# An antibody Fv against a DUF3850 domain-containing protein

The target is a DUF3850 domain-containing protein from Acetobacteraceae: MRATHELKVSPVYYGSLVDRTKTAEVRLNDRCYQVGDICVLRPYNKSLGFLSEGIVREITHILYHQEFEGLAPNYVMLSFGAAP

The starting Fv, numbered sequentially along each chain, is: VH: QVHLEESGGGLVKPGGSLRLSCVASGFTFSPSEMSWIRQAPGKGLEWLSYIDPYGSSTSNADSMKGRFTISRDNARSSLYLQVHSLRVEDTAVYYCARGTYDYEDHVPYITHWGQGTLVTVSS VL: QSALTQPPSASGTPGQRVTISCSGSSSNNNVLVVHWYQQLPGTAPKLLIYSFIDRPSGVPDRFSGSRSGTSASLAISGLRSEDEADYYCAAYVGPTRGLVFGTGTKVTVL

Folding the sequences together gives this model.
């Protein structure tokens, strides 16, 4: 069953996510992400909330902290492709 | 009390060079991102150069590439700007600036400015 | 990259509200987070507002920031003679280009 996640992203990185020069996010695995899940990536400011409706991406790969020492415990790297 | 004190300005002929210095106190210098910003007389603010805490990554405004070199000495809590091939349009007050960012949003901004050092380029 | 655009001047009488716009900070592909700096005559700039609306300690609450559409704004309520200064918006545009400052607005208290 494919899940949809609404994710807050830094405005600093949002433009690169839009134009796909940035295709990954590192996050605490607090949502049980799975390959094929949909992410709505929205630029967020703590004082104003969401700054736009964001963009939609599909998780195409997950790197788990057990596979790579550089990730903190319970962190994952989510790789994104185009949404269906 | 955060304090940034610039020095090394003065009168220089076109084509000359200067080394600007900034001594920091009242905060832990080594983890801070630092910048140089200038302001020509009666004009606005222009960011010139940025250096990361370790001196491993630097950025310069496009118009300044090749003439300005930023560096730091963390043991002396000091920031430097080496300026070459000075032109009359480089006449400005040069500000040392401490950067930080909103930890949650990771958005950089300048938190503290020195009082500036005047560079006058005149034949 | 061109500077963020501000009106060259703004004025008011004591007690009035003055608003300064900063345009060029947002598009469909980018959202630049705006900061504001105050420069009193003969002095260095000082941080006034960061991240659109946040006030550092020591800045009076009569200074406020806001965002509307593709623009950011600074408002000065209860205008005082000591508010006569130049005001600059700024935004971080990335590690290669650093900060971009607005064109500046001179506020005059009449």
């Amino acid at each position: 069953m494919r899940a949809t996640h609404e994710l807050k992203v830094s405005p600093v990185y949002y433009g690169s996510l839009v134009d796909r020069t940035k295709t990954a996010e590192v996050r605490l695995n607090d949502r049980c992400y799975q390959v094929g899940d949909i992410c709505v990536l929205r630029p967020y400011n703590k004082s104003l909330g969401f700054l736009s409706e964001g963009i939609v991406r599909e998780i195409t790969h997950i790197l788990y902290h057990q596979e790579f020492e550089g990730l903190a415990p319970n962190y994952v790297m989510l790789s994104f492709g185009a949404a269906p | 009390q955060v304090h940034l004190e610039e020095s090394g300005g003065g009168l220089v002929k076109p084509g000359g060079s200067l080394r600007l210095s900034c001594v920091a106190s009242g905060f832990t210098f080594s983890p801070s991102e630092m910048s140089w910003i200038r302001q020509a007389p009666g004009k606005g603010l222009e960011w010139l150069s940025y250096i990361d805490p370790y001196g491993s990554s630097t950025s310069n405004a496009d118009s300044m590439k090749g003439r300005f070199t930023i560096s730091r000495d963390n043991a002396r809590s000091s920031l430097y700007l080496q300026v070459h091939s000075l032109r009359v349009e480089d006449t400005a007050v040069y500000y040392c600036a401490r950067g930080t960012y909103d930890y949650e949003d990771h958005v950089p901004y300048i938190t503290h400015w020195g009082q500036g050092t005047l560079v006058t380029v005149s034949s | 990259q061109s500077a963020l655009t501000q009106p060259p001047s703004a004025s008011g009488t004591p007690g009035q509200r003055v608003t300064i716009s900063c345009s060029g900070s947002s598009s469909n592909n980018n959202v630049l987070v705006v900061h504001w700096y105050q420069q009193l005559p003969g002095t260095a700039p000082k941080l006034l507002i960061y991240s659109f609306i946040d006030r550092p300690s020591g800045v009076p609450d009569r200074f406020s920031g806001s965002r509307s559409g593709t623009s950011a704004s600074l408002a000065i309520s209860g205008l005082r003679s000591e508010d006569e200064a130049d005001y600059y918006c700024a935004a971080y545009v990335g590690p290669t280009r650093g900060l971009v400052f607005g064109t500046g607005t001179k506020v005059t208290v009449l």

Every structure and effect described here is a model's prediction rather than a measurement.

## CDR-H3 and its light-chain neighbors

The first candidate is VH E104->D + VH D105->T + VL V31->Y. VH E104 rests against target K46, VH D105 hydrogen-bonds to target S10, N45 and K46, and VL V31 touches target Y14 and L51. The combination renders the binder far less potent at binding the target, as predicted. No reliable pose emerges. Losing the aspartate's hydrogen bonds is a plausible, unproven cause.

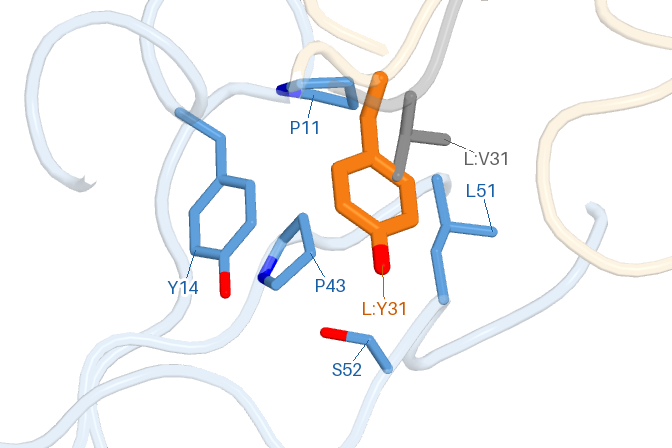
VL V31->Y near target Y14, L51 and S52, with the old side chain gray, the new one orange and target residues blue. Only one of the repeated predictions is pictured each time, with dashes for its possible hydrogen bonds; the discussion ignores those that don't recur across predictions.

VH D102->G + VH E104->L + VL Y92->G replaces a salt bridge and a packing contact with target K46, and a ring against target V12. The binder is expected to show a large loss in affinity relative to the parent. Its placement becomes uncertain, perhaps because it gives up charge pairing and hydrophobic contact together.

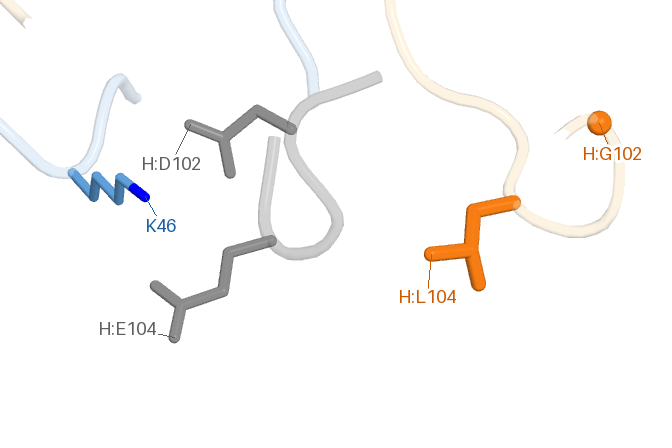
VH E104->L and VH D102->G beside target K46, overlaid on the parent's pose.

In VH V107->D + VL V31->Y, the original valines touch target V12 and target Y14 and L51, respectively. Predicted binding is enhanced, and this candidate becomes the parent. VL Y31 keeps the valine's partners and adds target S52, while VH D107 makes no stable contact. The larger ring may fill this patch better, though neither substitution is tested alone. The tyrosine is evidently tolerated, which casts suspicion on the first candidate's VH substitutions.

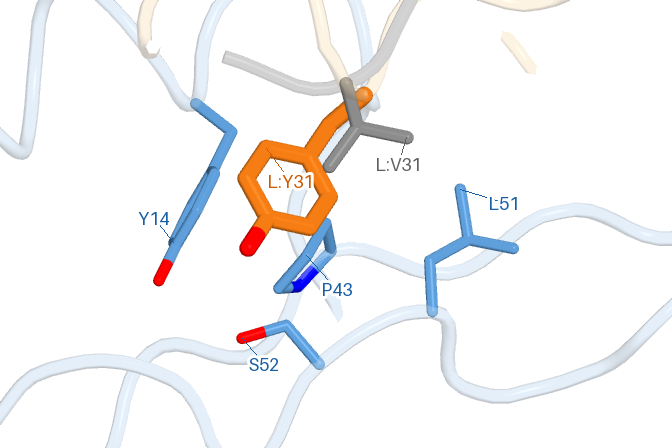
VL V31->Y among target Y14, P43, L51 and S52.

## The light-chain loops around target L51

VL Y31->F + VL F52->L alters that tyrosine and a phenylalanine lying against target N45, L48 and L51. For modelled binding, the pair is strongly detrimental. The model cannot place the binder with confidence, so either the lost hydroxyl or the lost ring could be responsible.

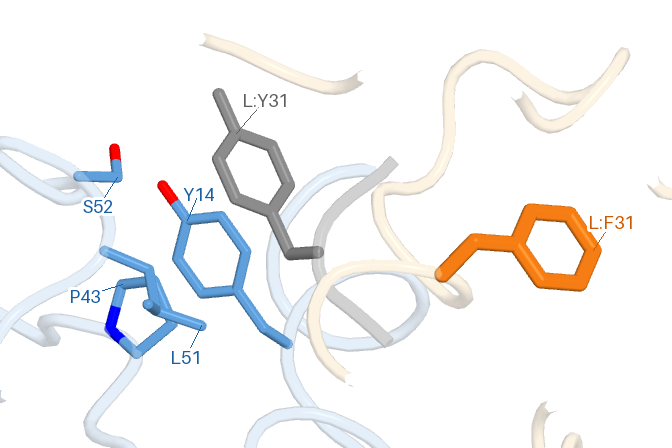
VL Y31->F near target Y14, P43, L51 and S52, overlaid on the parent's pose.

VL N28->Y + VL N29->I + VL F52->Y changes the same phenylalanine and two asparagines. VL N28 touches target G15 and hydrogen-bonds to target D19, while VL N29 has no lasting partner. The computed binding call is a loss. VL Y28 keeps only the G15 contact, and VL Y52 no longer reaches target L51. An added hydroxyl may sit poorly beside the target's leucines.

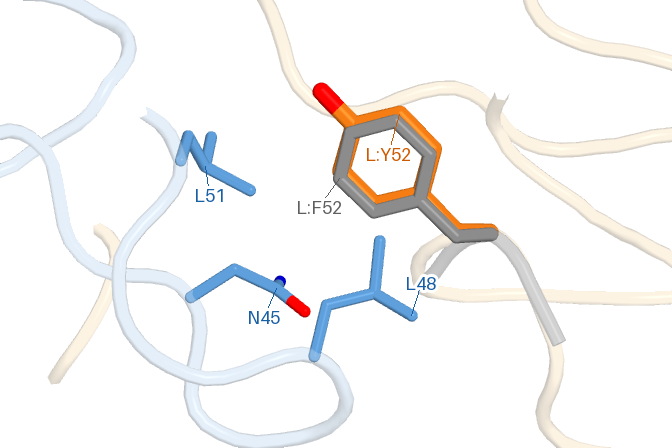
VL F52->Y with target N45, L48 and L51.

## Around the target's P11 to Y13 stretch

VH P108->L replaces a CDR-H3 proline that makes no stable target contact. It renders the binder more potent in the prediction and is carried forward. The leucine also stays clear of the target, and VL D54 loses a salt bridge to target K46. The contacts do not explain the gain; removing proline's backbone constraint may help the loop settle.

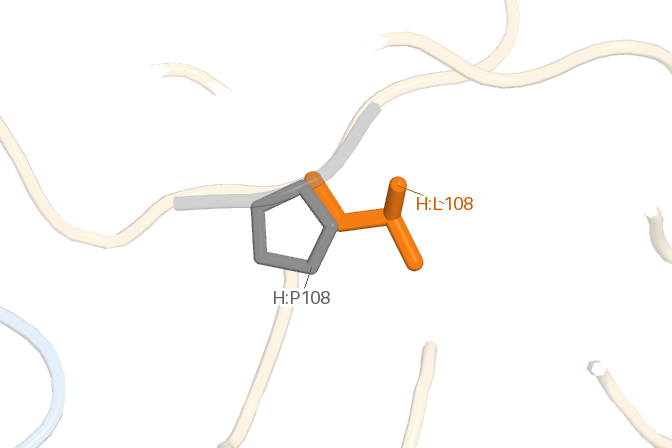
VH P108->L, with no target residue close enough to draw.

VL V33->I enlarges a side chain resting on target P11. The binder is predicted to show roughly equal affinity to the parent, which is retained. Isoleucine adds contact with target N45, but VH D102 stops packing against target K46, so the changes may cancel.

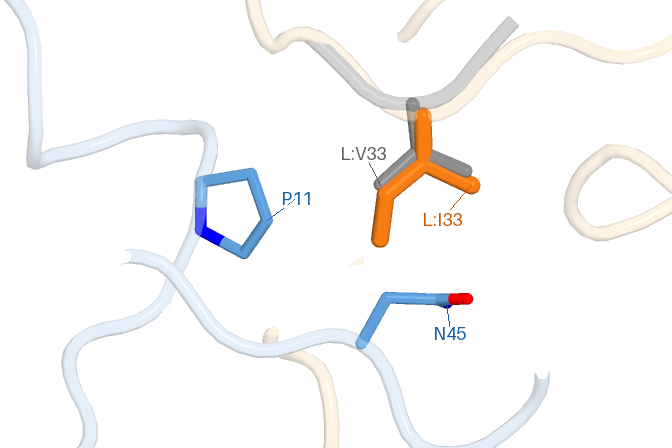
VL V33->I beside target P11 and N45.

VH H106->Q + VL L32->A + VL V33->I changes residues touching target S10, V12 and P11, respectively. Modelled binding is enhanced, and all three substitutions enter the parent. VH Q106 spans target S10 and Y13, VL A32 only grazes P11, and VL I33 stays on it. VH D105 regains a backbone hydrogen bond to target S10, and VL P95 meets target Y13. Since the isoleucine alone is neutral, the benefit probably involves the flexible glutamine, the smaller alanine or both.

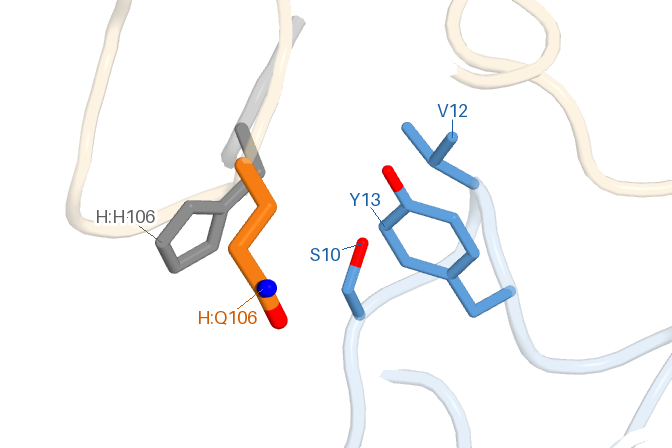
VH H106->Q with target S10, V12 and Y13.

## The polar patch at target N45 and the loop margins

Next comes VH D105->G + VL I33->T + VL S51->T. VH D105 hydrogen-bonds to target S10, N45 and K46, VL I33 touches target P11, and VL S51 hydrogen-bonds to target N45 and S47. For predicted binding, this set is highly detrimental. No dependable pose remains. Both candidates that replace VH D105 behave this way, suggesting that it anchors the loop, although both carry other substitutions.

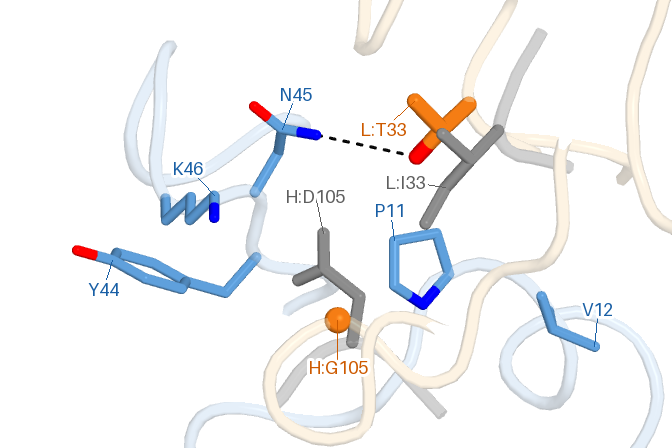
VH D105->G and VL I33->T near target P11, V12, N45 and K46.

VH P31->K + VL N29->I + VL G98->S changes three loop residues, none in stable contact with the target. The computed binding call is a gain, making this the new parent. The replacements form no stable contacts either, though VL I33 now reaches target V12. An indirect effect on loop shape is possible, but the contacts reveal little.

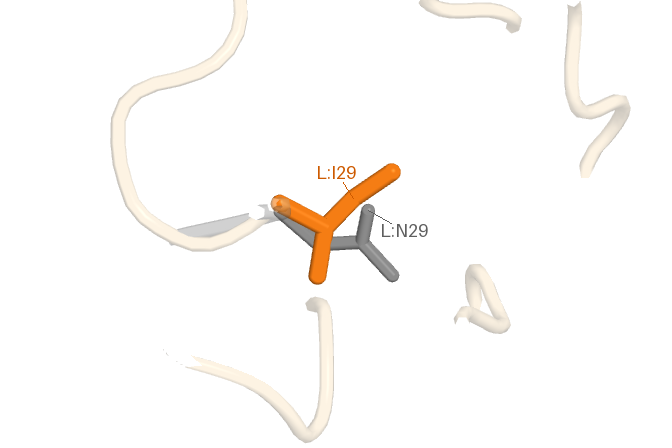
VL N29->I, with no target residue within drawing range.

## CDR-L2 and the surrounding contacts

VL F52->T alone replaces the ring lying against target N45, L48 and L51. It renders the binder much less potent in the model. Threonine reaches only L48, and a new salt bridge between VH D105 and target K46 does not compensate. This isolates position 52 as important, probably because a broad nonpolar ring covers both leucines.

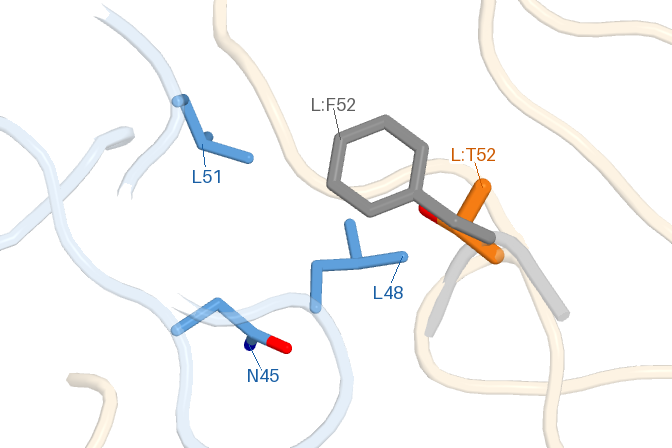
VL F52->T with target N45, L48 and L51.

VL N28->Y + VL F52->Y + VL I53->L pairs a change to that ring with changes to VL N28, now hydrogen-bonded to target S16, and VL I53, which touches target S47 and L48. The binder is expected to show a loss in affinity relative to the parent. VL Y28 touches target G15 and S16 and hydrogen-bonds to T21, while VL L53 keeps the isoleucine's partners. VL Y52 again misses target L51, a likely cost, though the two tyrosines are never separated.

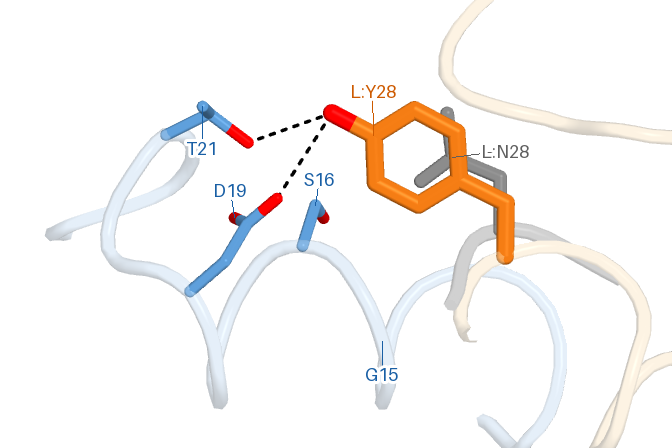
VL N28->Y near target G15, S16, D19 and T21.

In VL I33->W + VL I53->Q + VL Y92->D, the original residues cover target P11 and V12, target S47 and L48, and target V12, respectively. Predicted binding is sharply diminished. The model finds no convincing pose. Tryptophan may be too bulky, while glutamine and aspartate put polar groups against hydrophobic partners.

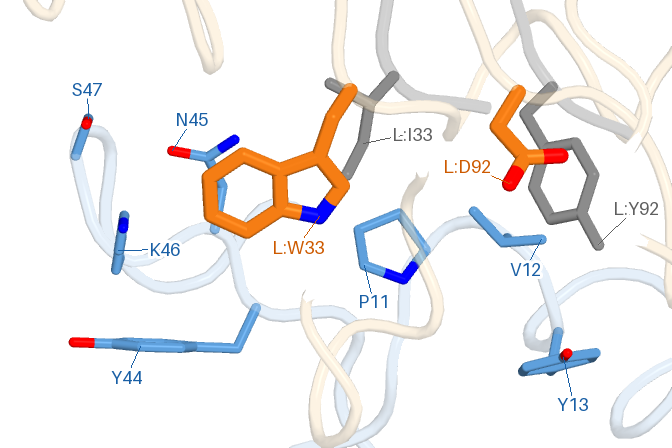
VL I33->W and VL Y92->D near target P11, V12, Y13 and N45.

VL S27->K replaces a serine that hydrogen-bonds to target D19. For computed binding, it is essentially neutral, and the parent stays. Lysine forms a salt bridge with D19, but VL N28 loses its hydrogen bond to target S16. Trading one polar interaction for another may bring little net benefit.

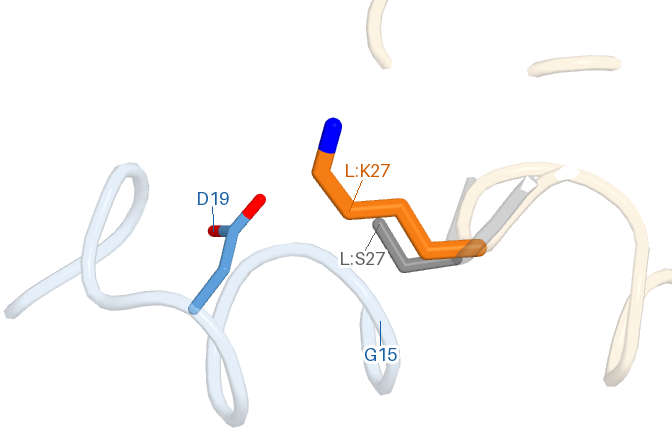
VL S27->K beside target G15 and D19.

VL F52->E + VL Y92->L + VL G94->S changes the ring on the target's leucines, the ring on target V12, and a glycine skimming target V12 and Y13. The predicted binding call is a large loss. The pose shifts: VL E52 hydrogen-bonds to target S47 and leaves the leucines, VL L92 still touches V12, and VL S94 only brushes it. The salt bridge from VH D102 to target K46 disappears. A carboxylate probably suits the leucine patch poorly.

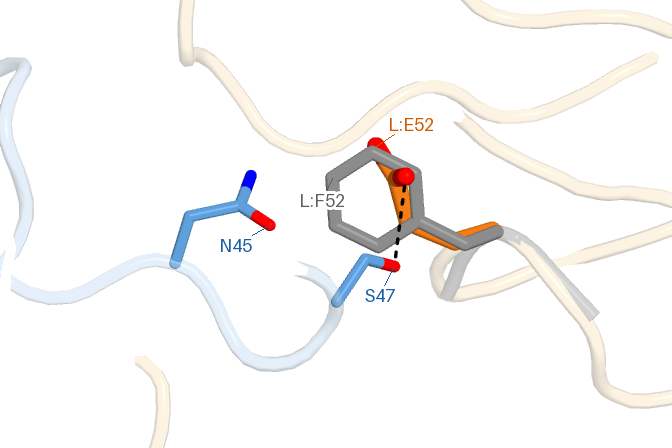
VL F52->E near target N45 and S47, with the parent overlaid on the new pose.

VH E104->Y + VL S27->N + VL F52->S replaces residues contacting target K46, target D19 and the leucine patch, respectively. The model finds that this renders the binder far less potent. VH Y104 still touches K46, VL N27 trades its hydrogen bond for contact with target G15, and VL S52 reaches only target L48. The resemblance to VL F52->T suggests that the missing ring is a major cause.

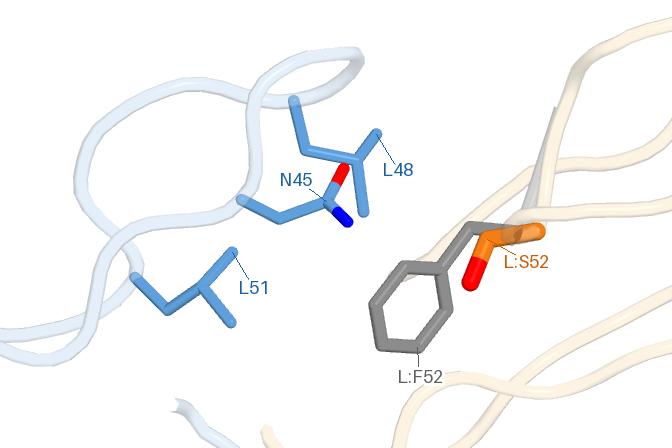
VL F52->S with target N45, L48 and L51.

## What the target favors

The best design, predicted to bind far better than the start and with a confidently modelled interface, is: VH: QVHLEESGGGLVKPGGSLRLSCVASGFTFSKSEMSWIRQAPGKGLEWLSYIDPYGSSTSNADSMKGRFTISRDNARSSLYLQVHSLRVEDTAVYYCARGTYDYEDQDLYITHWGQGTLVTVSS VL: QSALTQPPSASGTPGQRVTISCSGSSSNINYAIVHWYQQLPGTAPKLLIYSFIDRPSGVPDRFSGSRSGTSASLAISGLRSEDEADYYCAAYVGPTRSLVFGTGTKVTVL

It carries VH P31->K + VH H106->Q + VH V107->D + VH P108->L and VL N29->I + VL V31->Y + VL L32->A + VL V33->I + VL G98->S.

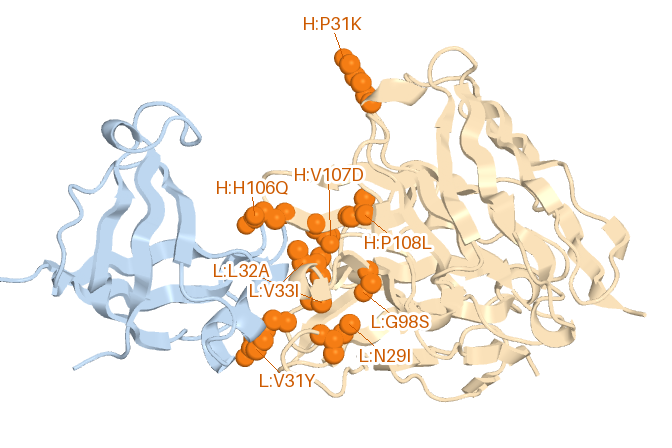
The final complex, with the target pale blue, the binder pale orange and substituted side chains as orange spheres.

The predictions most clearly favor phenylalanine at VL 52, covering target N45, L48 and L51. Every candidate replacing it fares worse, even with tyrosine. They also favor tyrosine at VL 31 against target Y14 and L51, valine or isoleucine at VL 33 on target P11, and retaining VL I53 and VL Y92 on target L48 and V12.

On the polar side, they favor an acidic CDR-H3, with VH D102 pairing with target K46 and VH D105 hydrogen-bonding to target S10, N45 and K46, alongside VH Q106 against target Y13. Apart from VL 52 and VL 33, these preferences rest on grouped substitutions.

The predictions argue against small or charged residues on the leucine patch and against stripping the CDR-H3 aspartates. An extra contact or salt bridge does not guarantee a predicted gain, while a substitution without direct contact, such as VH P108->L, can bring one.